Design review of an antibody Fv against a cupin domain-containing protein

The target is a cupin domain-containing protein.

Target sequence: MTKPTDDAPSGWMPSGPGAQRRILCQNPDLMMVEFRFETGGEGLPHSHPHTQTTYVASGAFRFTVAGDTRVLNPGDSVLIPPGAEHSCLCLEGGALIDAFSPRRDDFMREHGWAD

Starting Fv, with heavy (H:) and light (L:) chains each numbered sequentially: VH: QVQLPESGPRLVKPSETLSLTCSVSGESISDPSSIWTWIRQHPGKGLEWIGNILNLKSTLYSPSLKTRLTISIDTSKNQFYLRLNSATAADTAVYYCARTFYRYDEKTEKLAREIVWGQGTTVTVSS VL: DIVMTQSPLSLPVTPGEPASISCRSSQSLLHNEDFHGVDWYLQKPGQSPQLLIYLGSNRASGVPDRFSGSGSGTYFTLKISRVEAEDVGVYYCMQRLQTHRTFGQGTKVEIK

Predicted complex (target, then binder):
């Protein structure tokens, strides 16, 4: 398999209320993903073993990592340690760029990428 | 203890504006973890989500109500408001305000969804 | 809008016996492999609604383990393994796929 498919022409898949994602680039050690949110969109609470960084490309987001809640504006970033429960709420429609280490193999499968 | 009493006129004439206040106590309306919401319940029918206000000014409205609907906030009074123009009999309902948030439980290390409701206020739209 | 359709609309129950309520959505509520965009509420007589189940199967704080949520895609179920007298009221499902919310029409549960 060489190219992922999804429900959108640009390789986008749903990722939560008012939210879509697409894989930008990856190898087994690292994956970069773009998330696009409308106002009120959510990254639902969850955790994973991957280290995650999140960069706010546009819009405004309320991020919660464990018990710590902050508002992030364009240019701000946050690190999410392995296993930390986290969520976000899009306050003003925009985009996040996330990196995961190691790669999210669940996203590879869901987006139809070859391993 | 967070409390969310609703208040406003209980009778509204058709074509007039339905206006309600939610007075918040026990929590700041500016709390960054909270979403402030209006929900209504029609007689003999179910619940309808009206809309909410985020980040003190960003609003989301039910598509069916958005052309008549304003939700606003006054941080100095710790209150948020519902304004629904051009009322009709179909707007007769019990109106609730609500606070939605995620609470971190340090024992489970999970975020748990929490909702605190007001007691509701009945508004009748009638000649 | 996503339409949420509950069945049955009225459910007489006998305490100690199981009960089941279904909710169908007009489109899939699947976010990803792990999340379903449906919440369940109970409104007991004379009270405001209360959250029972969120995101398909997660029990809210203080909700007894006799309540469980399941389902996927467009079909979701709330089960009560052994009904108690305090479980009477109207049960609602709600979709959380979209940023705006829609409720089912409600299921009235009452003692026979």
């Amino acid at each position: 398999m060489t190219k992922p498919t999804d429900d959108a022409p640009s390789g986008w898949m749903p990722s939560g209320p008012g939210a879509q994602r697409r894989i930008l680039c990856q190898n087994p050690d690292l994956m970069m993903v773009e998330f696009r949110f409308e106002t009120g969109g959510e990254g639902l609470p969850h955790s994973h073993p991957h280290t995650q960084t999140t960069y706010v490309a546009s819009g405004a987001f309320r991020f919660t990592v464990a018990g710590d809640t902050r508002v992030l504006n364009p240019g701000d970033s946050v690190l999410i340690p392995p296993g930390a429960e986290h969520s976000c709420l899009c306050l003003e429609g925009g985009a996040l760029i996330d990196a995961f280490s190691p790669r999210r193999d669940d996203f590879m499968r869901e987006h139809g990428w070859a391993d | 203890q967070v409390q969310l009493p609703e208040s406003g006129p209980r009778l509204v004439k058709p074509s007039e504006t339905l206006s309600l206040t939610c007075s918040v106590s026990g929590e700041s309306i500016s709390d960054p973890s909270s979403i402030w919401t209006w929900i209504r319940q029609h007689p003999g029918k179910g619940l309808e989500w009206i809309g909410n206000i985020l980040n003190l000014k960003s609003t989301l409205y039910s598509p069916s109500l958005k052309t008549r609907l304003t939700i606003s906030i006054d941080t100095s009074k710790n209150q948020f408001y519902l304004r629904l123009n051009s009322a009709t009999a179909a707007d007769t309902a019990v109106y609730y305000c609500a606070r939605t948030f995620y609470r971190y439980d340090e024992k489970t290390e999970k975020l748990a969804r929490e909702i605190v409701w007001g007691q509701g206020t009945t508004v009748t739209v009638s000649s | 809008d996503i339409v949420m359709t509950q069945s049955p609309l009225s459910l007489p129950v006998t305490p100690g016996e199981p009960a089941s309520i279904s909710c169908r959505s007009s489109q899939s509520l699947l976010h990803n492999e792990d999340f379903h965009g449906v919440d369940w509420y109970l409104q007991k007589p004379g009270q405001s609604p209360q959250l029972l189940i969120y995101l398909g199967s997660n029990r809210a704080s203080g909700v007894p383990d006799r309540f469980s949520g399941s389902g996927s895609g467009t079909y979701f179920t709330l089960k009560i393994s052994r009904v108690e007298a305090e479980d009477v009221g109207v049960y609602y499902c709600m979709q959380r796929l979209q940023t705006h919310r829609t409720f089912g029409q409600g299921t009235k549960v009452e003692i026979k």

All structures and binding changes described here are computed predictions, not experimental observations.

The first variant, H:Y104D, replaces a CDR-H3 tyrosine that rests against target Ala66 and Gly67 (unprefixed residues are the target's throughout). Carrying it, the binder is predicted to bind far worse than the starting design, which remains the running best. No reliable bound structure emerges. A short, charged aspartate is probably a poor substitute for a broad ring lying on this loop.

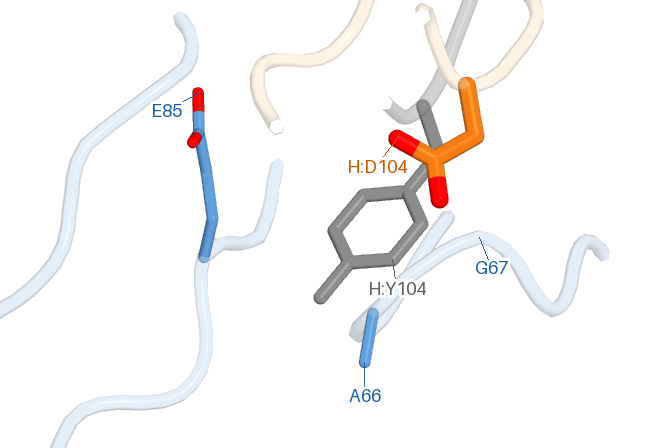
H:Y104D near target Ala66, Gly67 and Glu85, with the old side chain gray, the new one orange and target residues blue. Only one of the repeated predictions is pictured each time, with dashes for its possible hydrogen bonds; some don't hold up in repeat predictions, and the text doesn't count them.

L:H31L/L97V changes a CDR-L1 histidine that contacts Gly16, Pro17 and Leu44, and a CDR-L3 leucine that only grazes Gly16, Pro17 and Gly18. The variant is predicted to leave the binder far less able to bind, and its placement on the target is uncertain. Losing the histidine's flat, polar ring may matter, but the mutations cannot be judged separately.

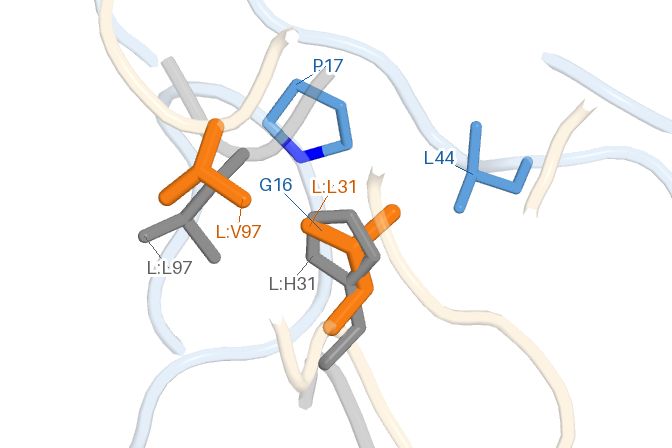
L:H31L/L97V overlaid on the earlier design's pose, with target Gly16, Pro17 and Leu44.

H:Y104M returns to the tyrosine on Ala66 and Gly67. Next to the running best, this variant is predicted to bind much worse, again without a dependable pose. Since flexible, nonpolar methionine fails as aspartate does, the site probably needs something particular to tyrosine, such as its rigid aromatic face.

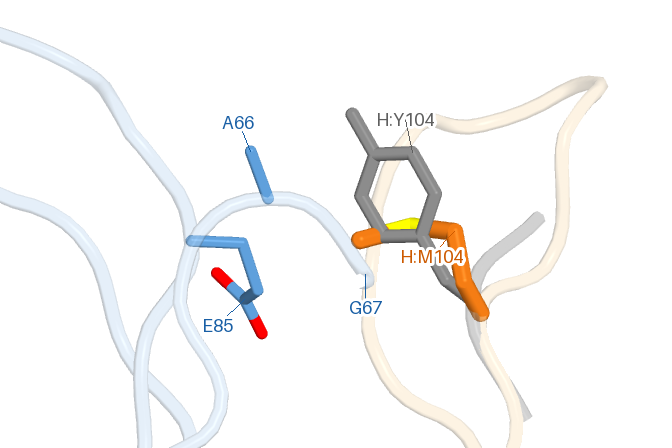
H:Y104M with target Ala66, Gly67 and Glu85.

H:K110Y replaces a CDR-H3 lysine lying against Glu85. In its presence, predicted binding is greatly diminished, and the complex cannot be modelled with confidence. The lysine forms no clear salt bridge, but its flexibility and positive charge may suit an acidic neighbor better than a bulky ring does.

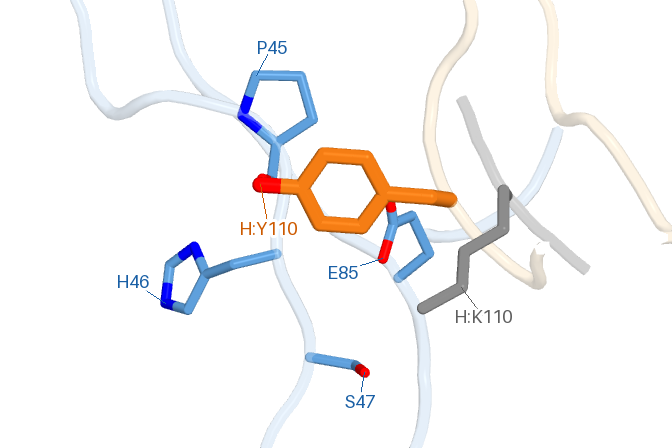
H:K110Y overlaid on the earlier design's pose, with target Pro45, His46, Ser47 and Glu85.

H:Y102W enlarges the CDR-H3 aromatic that sits on Pro45. Carrying this mutation, the binder shows improved predicted binding and becomes the running best. Tryptophan keeps the Pro45 contact, and since proline rings stack well on aromatic faces, the broader indole plausibly covers it better. Elsewhere, L:Glu33 loses both a salt bridge to Arg109 and an unfavorable approach to Glu110, with unclear net effect.

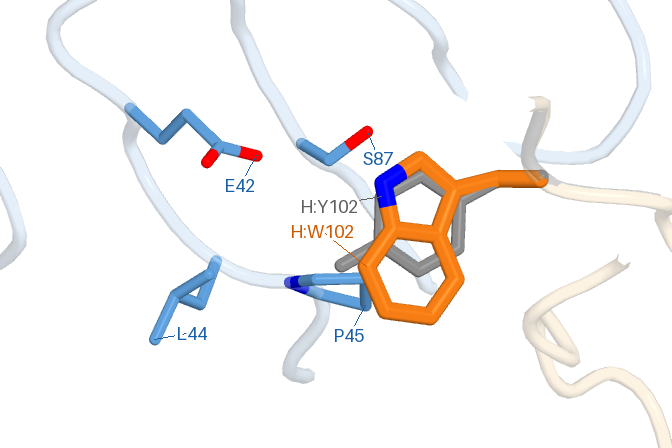
H:Y102W with target Glu42, Leu44, Pro45 and Ser87.

H:L60N puts an amide in place of the CDR-H2 leucine that lies over Thr39 and Gly40. The variant is expected to leave the binder far less able to bind, and it yields no trustworthy pose. Glycine leaves its backbone exposed for close packing, which a nonpolar side chain likely exploits better than asparagine.

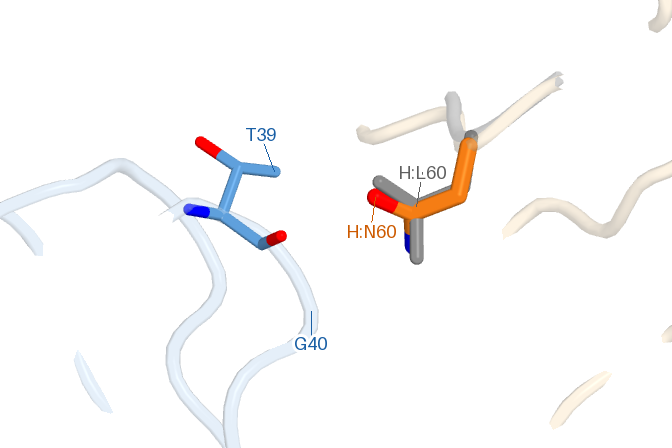
H:L60N overlaid on the earlier design's pose, with target Thr39 and Gly40.

H:E109G removes a CDR-H3 glutamate that just brushes Glu85. Next to the running best, the variant is predicted to bind about equally well and is not kept. Glycine makes similarly marginal contact, suggesting that this side chain contributes little and that any repulsion from Glu85 is minor.

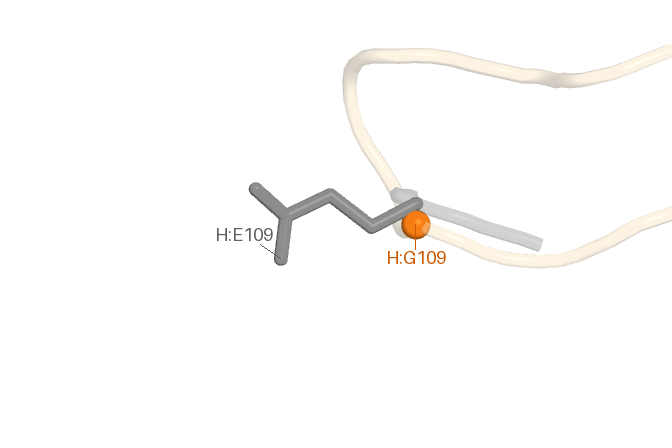
H:E109G, with no target residue near enough to be drawn.

L:H31F/N32P alters the CDR-L1 histidine, which in the running best contacts Gly16, and a neighboring asparagine with no consistent target contact. With these mutations, computed binding is sharply diminished and no credible pose is found. Both variants that replace L:His31 fare badly, hinting that it matters, but neither isolates it, and here proline could also distort the loop.

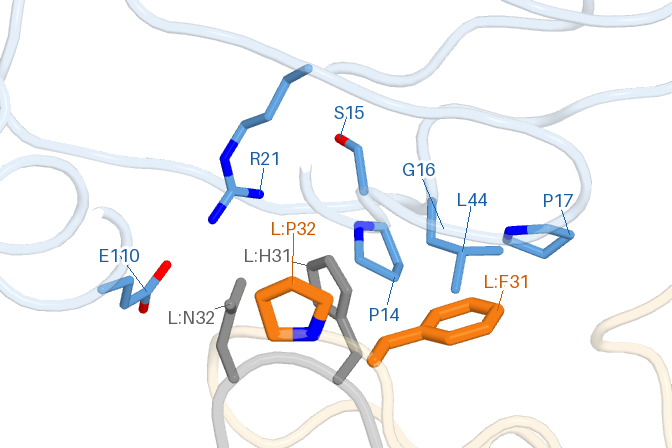
L:H31F/N32P overlaid on the earlier design's pose, with target Pro14, Ser15, Gly16, Pro17, Arg21, Leu44 and Glu110.

H:L60I swaps the leucine over Thr39 and Gly40 for its isomer. Carrying it, the binder is essentially unchanged in predicted binding, so leucine stays. Isoleucine holds Gly40 but not Thr39, while H:Leu54 gains contact with Leu89. Set beside the asparagine result, this suggests that nonpolar bulk matters more here than exact shape.

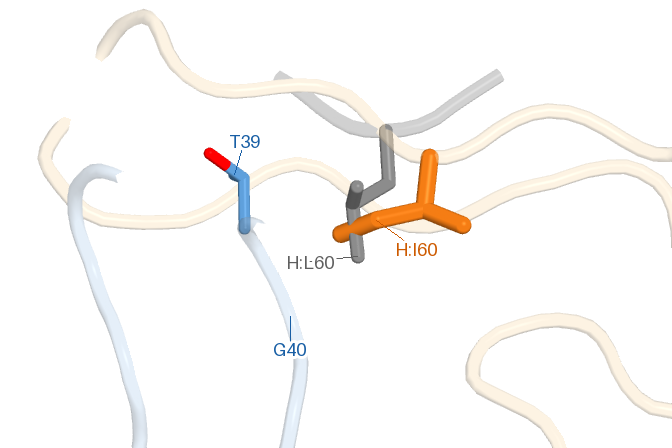
H:L60I with target Thr39 and Gly40.

H:N55S/L:L97M changes a CDR-H2 asparagine resting on Leu91 and the CDR-L3 leucine at the edge of Gly16, Pro17 and Gly18. The variant is predicted to leave the binder better able to bind, and it becomes the running best. Serine still contacts Leu91, and methionine remains peripheral. The new contacts lie elsewhere: H:Leu54 trades Leu91 for Leu89 and gains a backbone hydrogen bond to Arg62, and L:Phe35 settles onto Pro45. The smaller serine may let CDR-H2 seat more closely, though neither mutation can be credited alone.

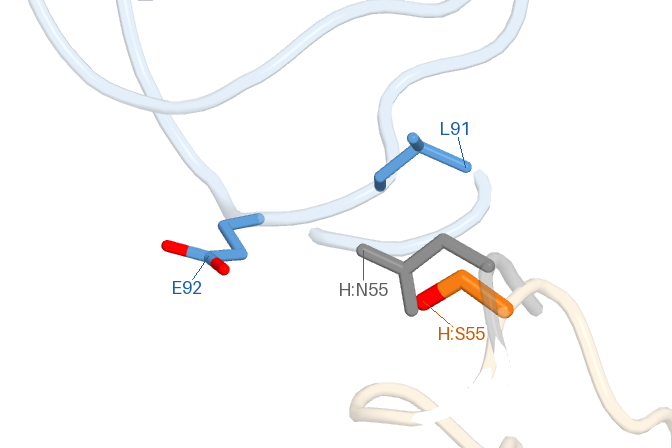
The H:N55S mutation of this variant, with target Leu91 and Glu92.

L:M97Y puts a ring where the new methionine skims Gly16, Pro17 and Gly18. Next to the running best, this variant is predicted to bind far worse, with no well-defined complex. Light contact need not mean spare room, and tyrosine may crowd the target loop or the neighboring binder loops.

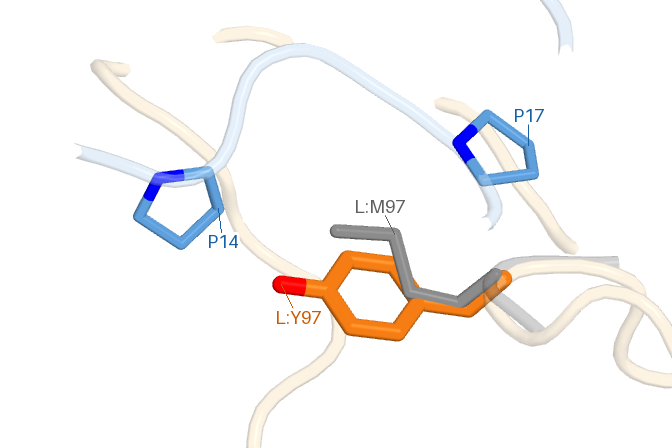
L:M97Y overlaid on the earlier design's pose, with target Pro14 and Pro17.

L:F35Q replaces the CDR-L1 phenylalanine that contacts Pro45 and His46. In its presence, modelled binding appears largely unaffected, and the running best stands. Glutamine lies against Leu44 and hydrogen-bonds to the Pro45 backbone, which may compensate for the lost aromatic packing.

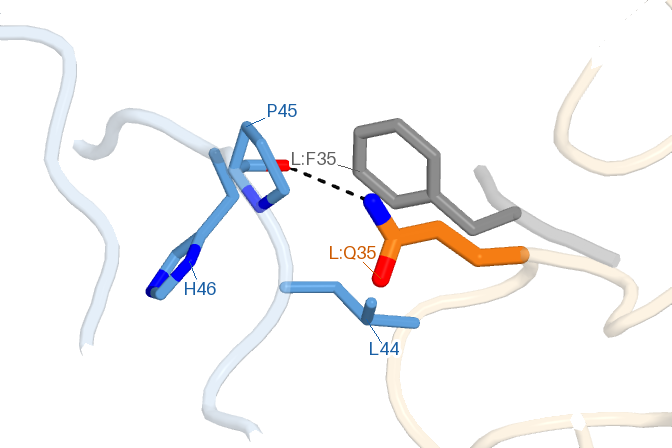
L:F35Q with target Leu44, Pro45 and His46.

H:S34F changes a CDR-H1 serine that makes a backbone hydrogen bond to Arg62. Carrying this mutation, the binder is about unchanged in predicted binding, and the variant is set aside. Phenylalanine loses the bond and hardly reaches Arg62. The bond may be dispensable because other binder residues also engage that arginine.

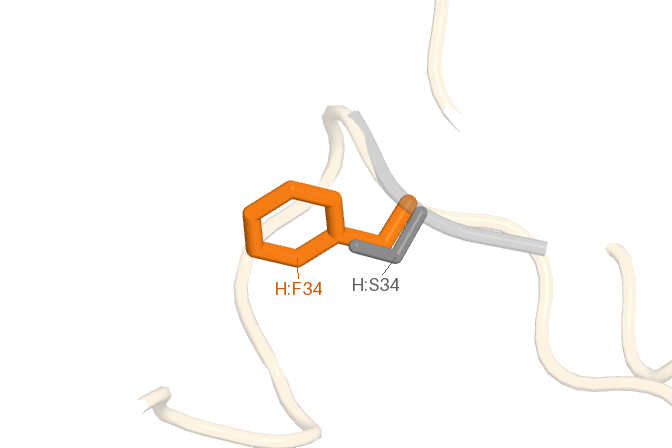
H:S34F, with no target residue within drawing range.

L:T99V replaces the hydroxyl of a CDR-L3 threonine that contacts Glu38 and Gly40 with a methyl group. The variant is expected to leave the binder about as able to bind as before and is not adopted. Valine keeps both contacts, so shape probably counts for more than the hydroxyl. Elsewhere, L:His31 gains a hydrogen bond to the Gly16 backbone and L:Phe35 loses its Pro45 contact.

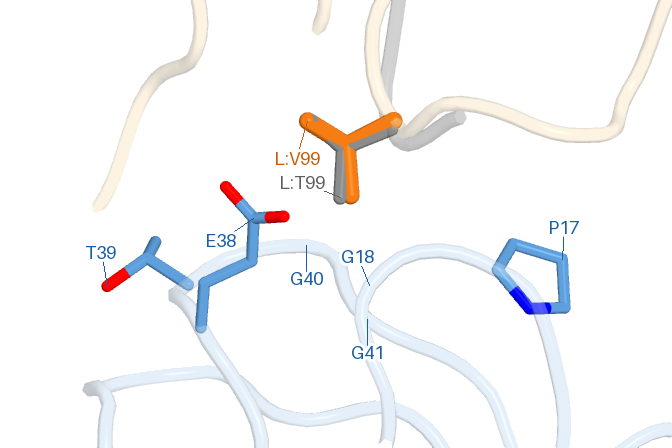
L:T99V with target Pro17, Gly18, Glu38, Thr39, Gly40 and Gly41.

H:L56T/L60N changes a CDR-H2 leucine with no stable target contact, together with the leucine over Thr39 and Gly40. Next to the running best, the variant is predicted to bind worse and is dropped. Threonine reaches Leu91, but asparagine scarcely meets Thr39 and Gly40, and H:Ser55 loses Leu91. H:Ser34 and H:Leu54 lose their backbone hydrogen bonds to Arg62, while H:Ser33 gains one. The weakened packing fits the earlier H:L60N result. The drop is milder this time, but the running best has also changed, so threonine cannot be credited with a rescue.

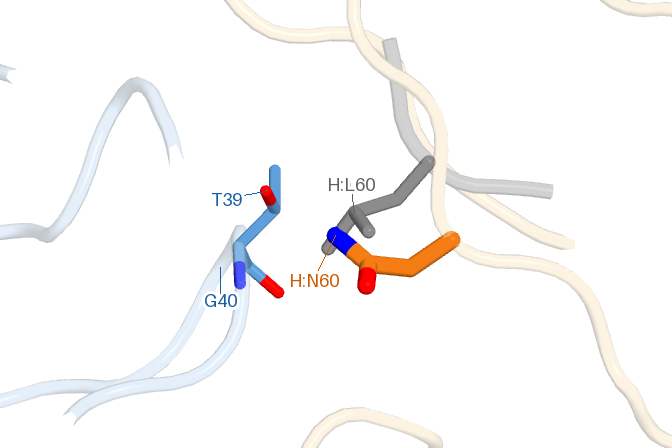
The H:L60N mutation of this variant, with target Thr39 and Gly40.

The best design overall carries H:Y102W, H:N55S and L:L97M. It is predicted to bind far better than the starting design, with a confidently modelled interface.

Final sequence: VH: QVQLPESGPRLVKPSETLSLTCSVSGESISDPSSIWTWIRQHPGKGLEWIGNILSLKSTLYSPSLKTRLTISIDTSKNQFYLRLNSATAADTAVYYCARTFWRYDEKTEKLAREIVWGQGTTVTVSS VL: DIVMTQSPLSLPVTPGEPASISCRSSQSLLHNEDFHGVDWYLQKPGQSPQLLIYLGSNRASGVPDRFSGSGSGTYFTLKISRVEAEDVGVYYCMQRMQTHRTFGQGTKVEIK

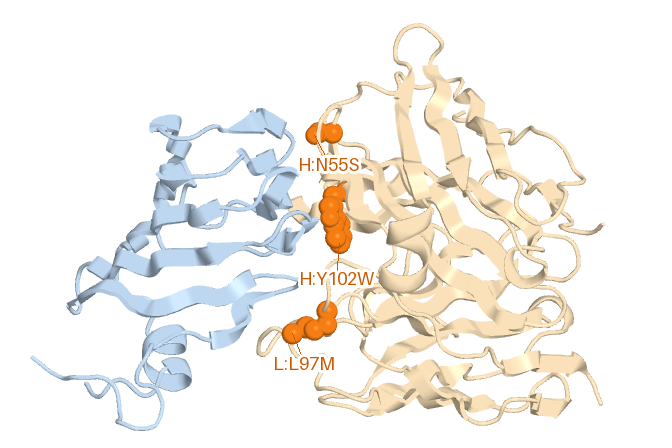
The final complex, with the target pale blue, the binder pale orange and side chains that differ from the start as orange spheres.

For this target, the predictions favor aromatic faces on its loops: tryptophan at H:102 over Pro45 and tyrosine at H:104 over Ala66 and Gly67. They also favor leucine or isoleucine at H:60 against Gly40, lysine at H:110 beside Glu85, and serine at H:55 paired with methionine at L:97. Histidine at L:31 is worth keeping, although it was never changed alone.

Other modelled contacts were not tested by mutation. L:Arg96 and L:Arg101 form salt bridges with Glu42. H:Leu111 lies among Pro45, Thr64, Glu85 and His86, H:Ile35 and H:Leu54 cover Leu89, and L:Leu55 meets Leu44. Hydrogen bonds involving backbone atoms link H:Pro32 and H:Leu54 to Arg62, H:Ser58 to Leu91, and H:Leu111 to Glu85.

H:34, H:109, L:35 and L:99 each accept the substitution tried, without predicted gain. The predictions argue against aspartate or methionine at H:104, asparagine at H:60, and tyrosine at H:110 or L:97.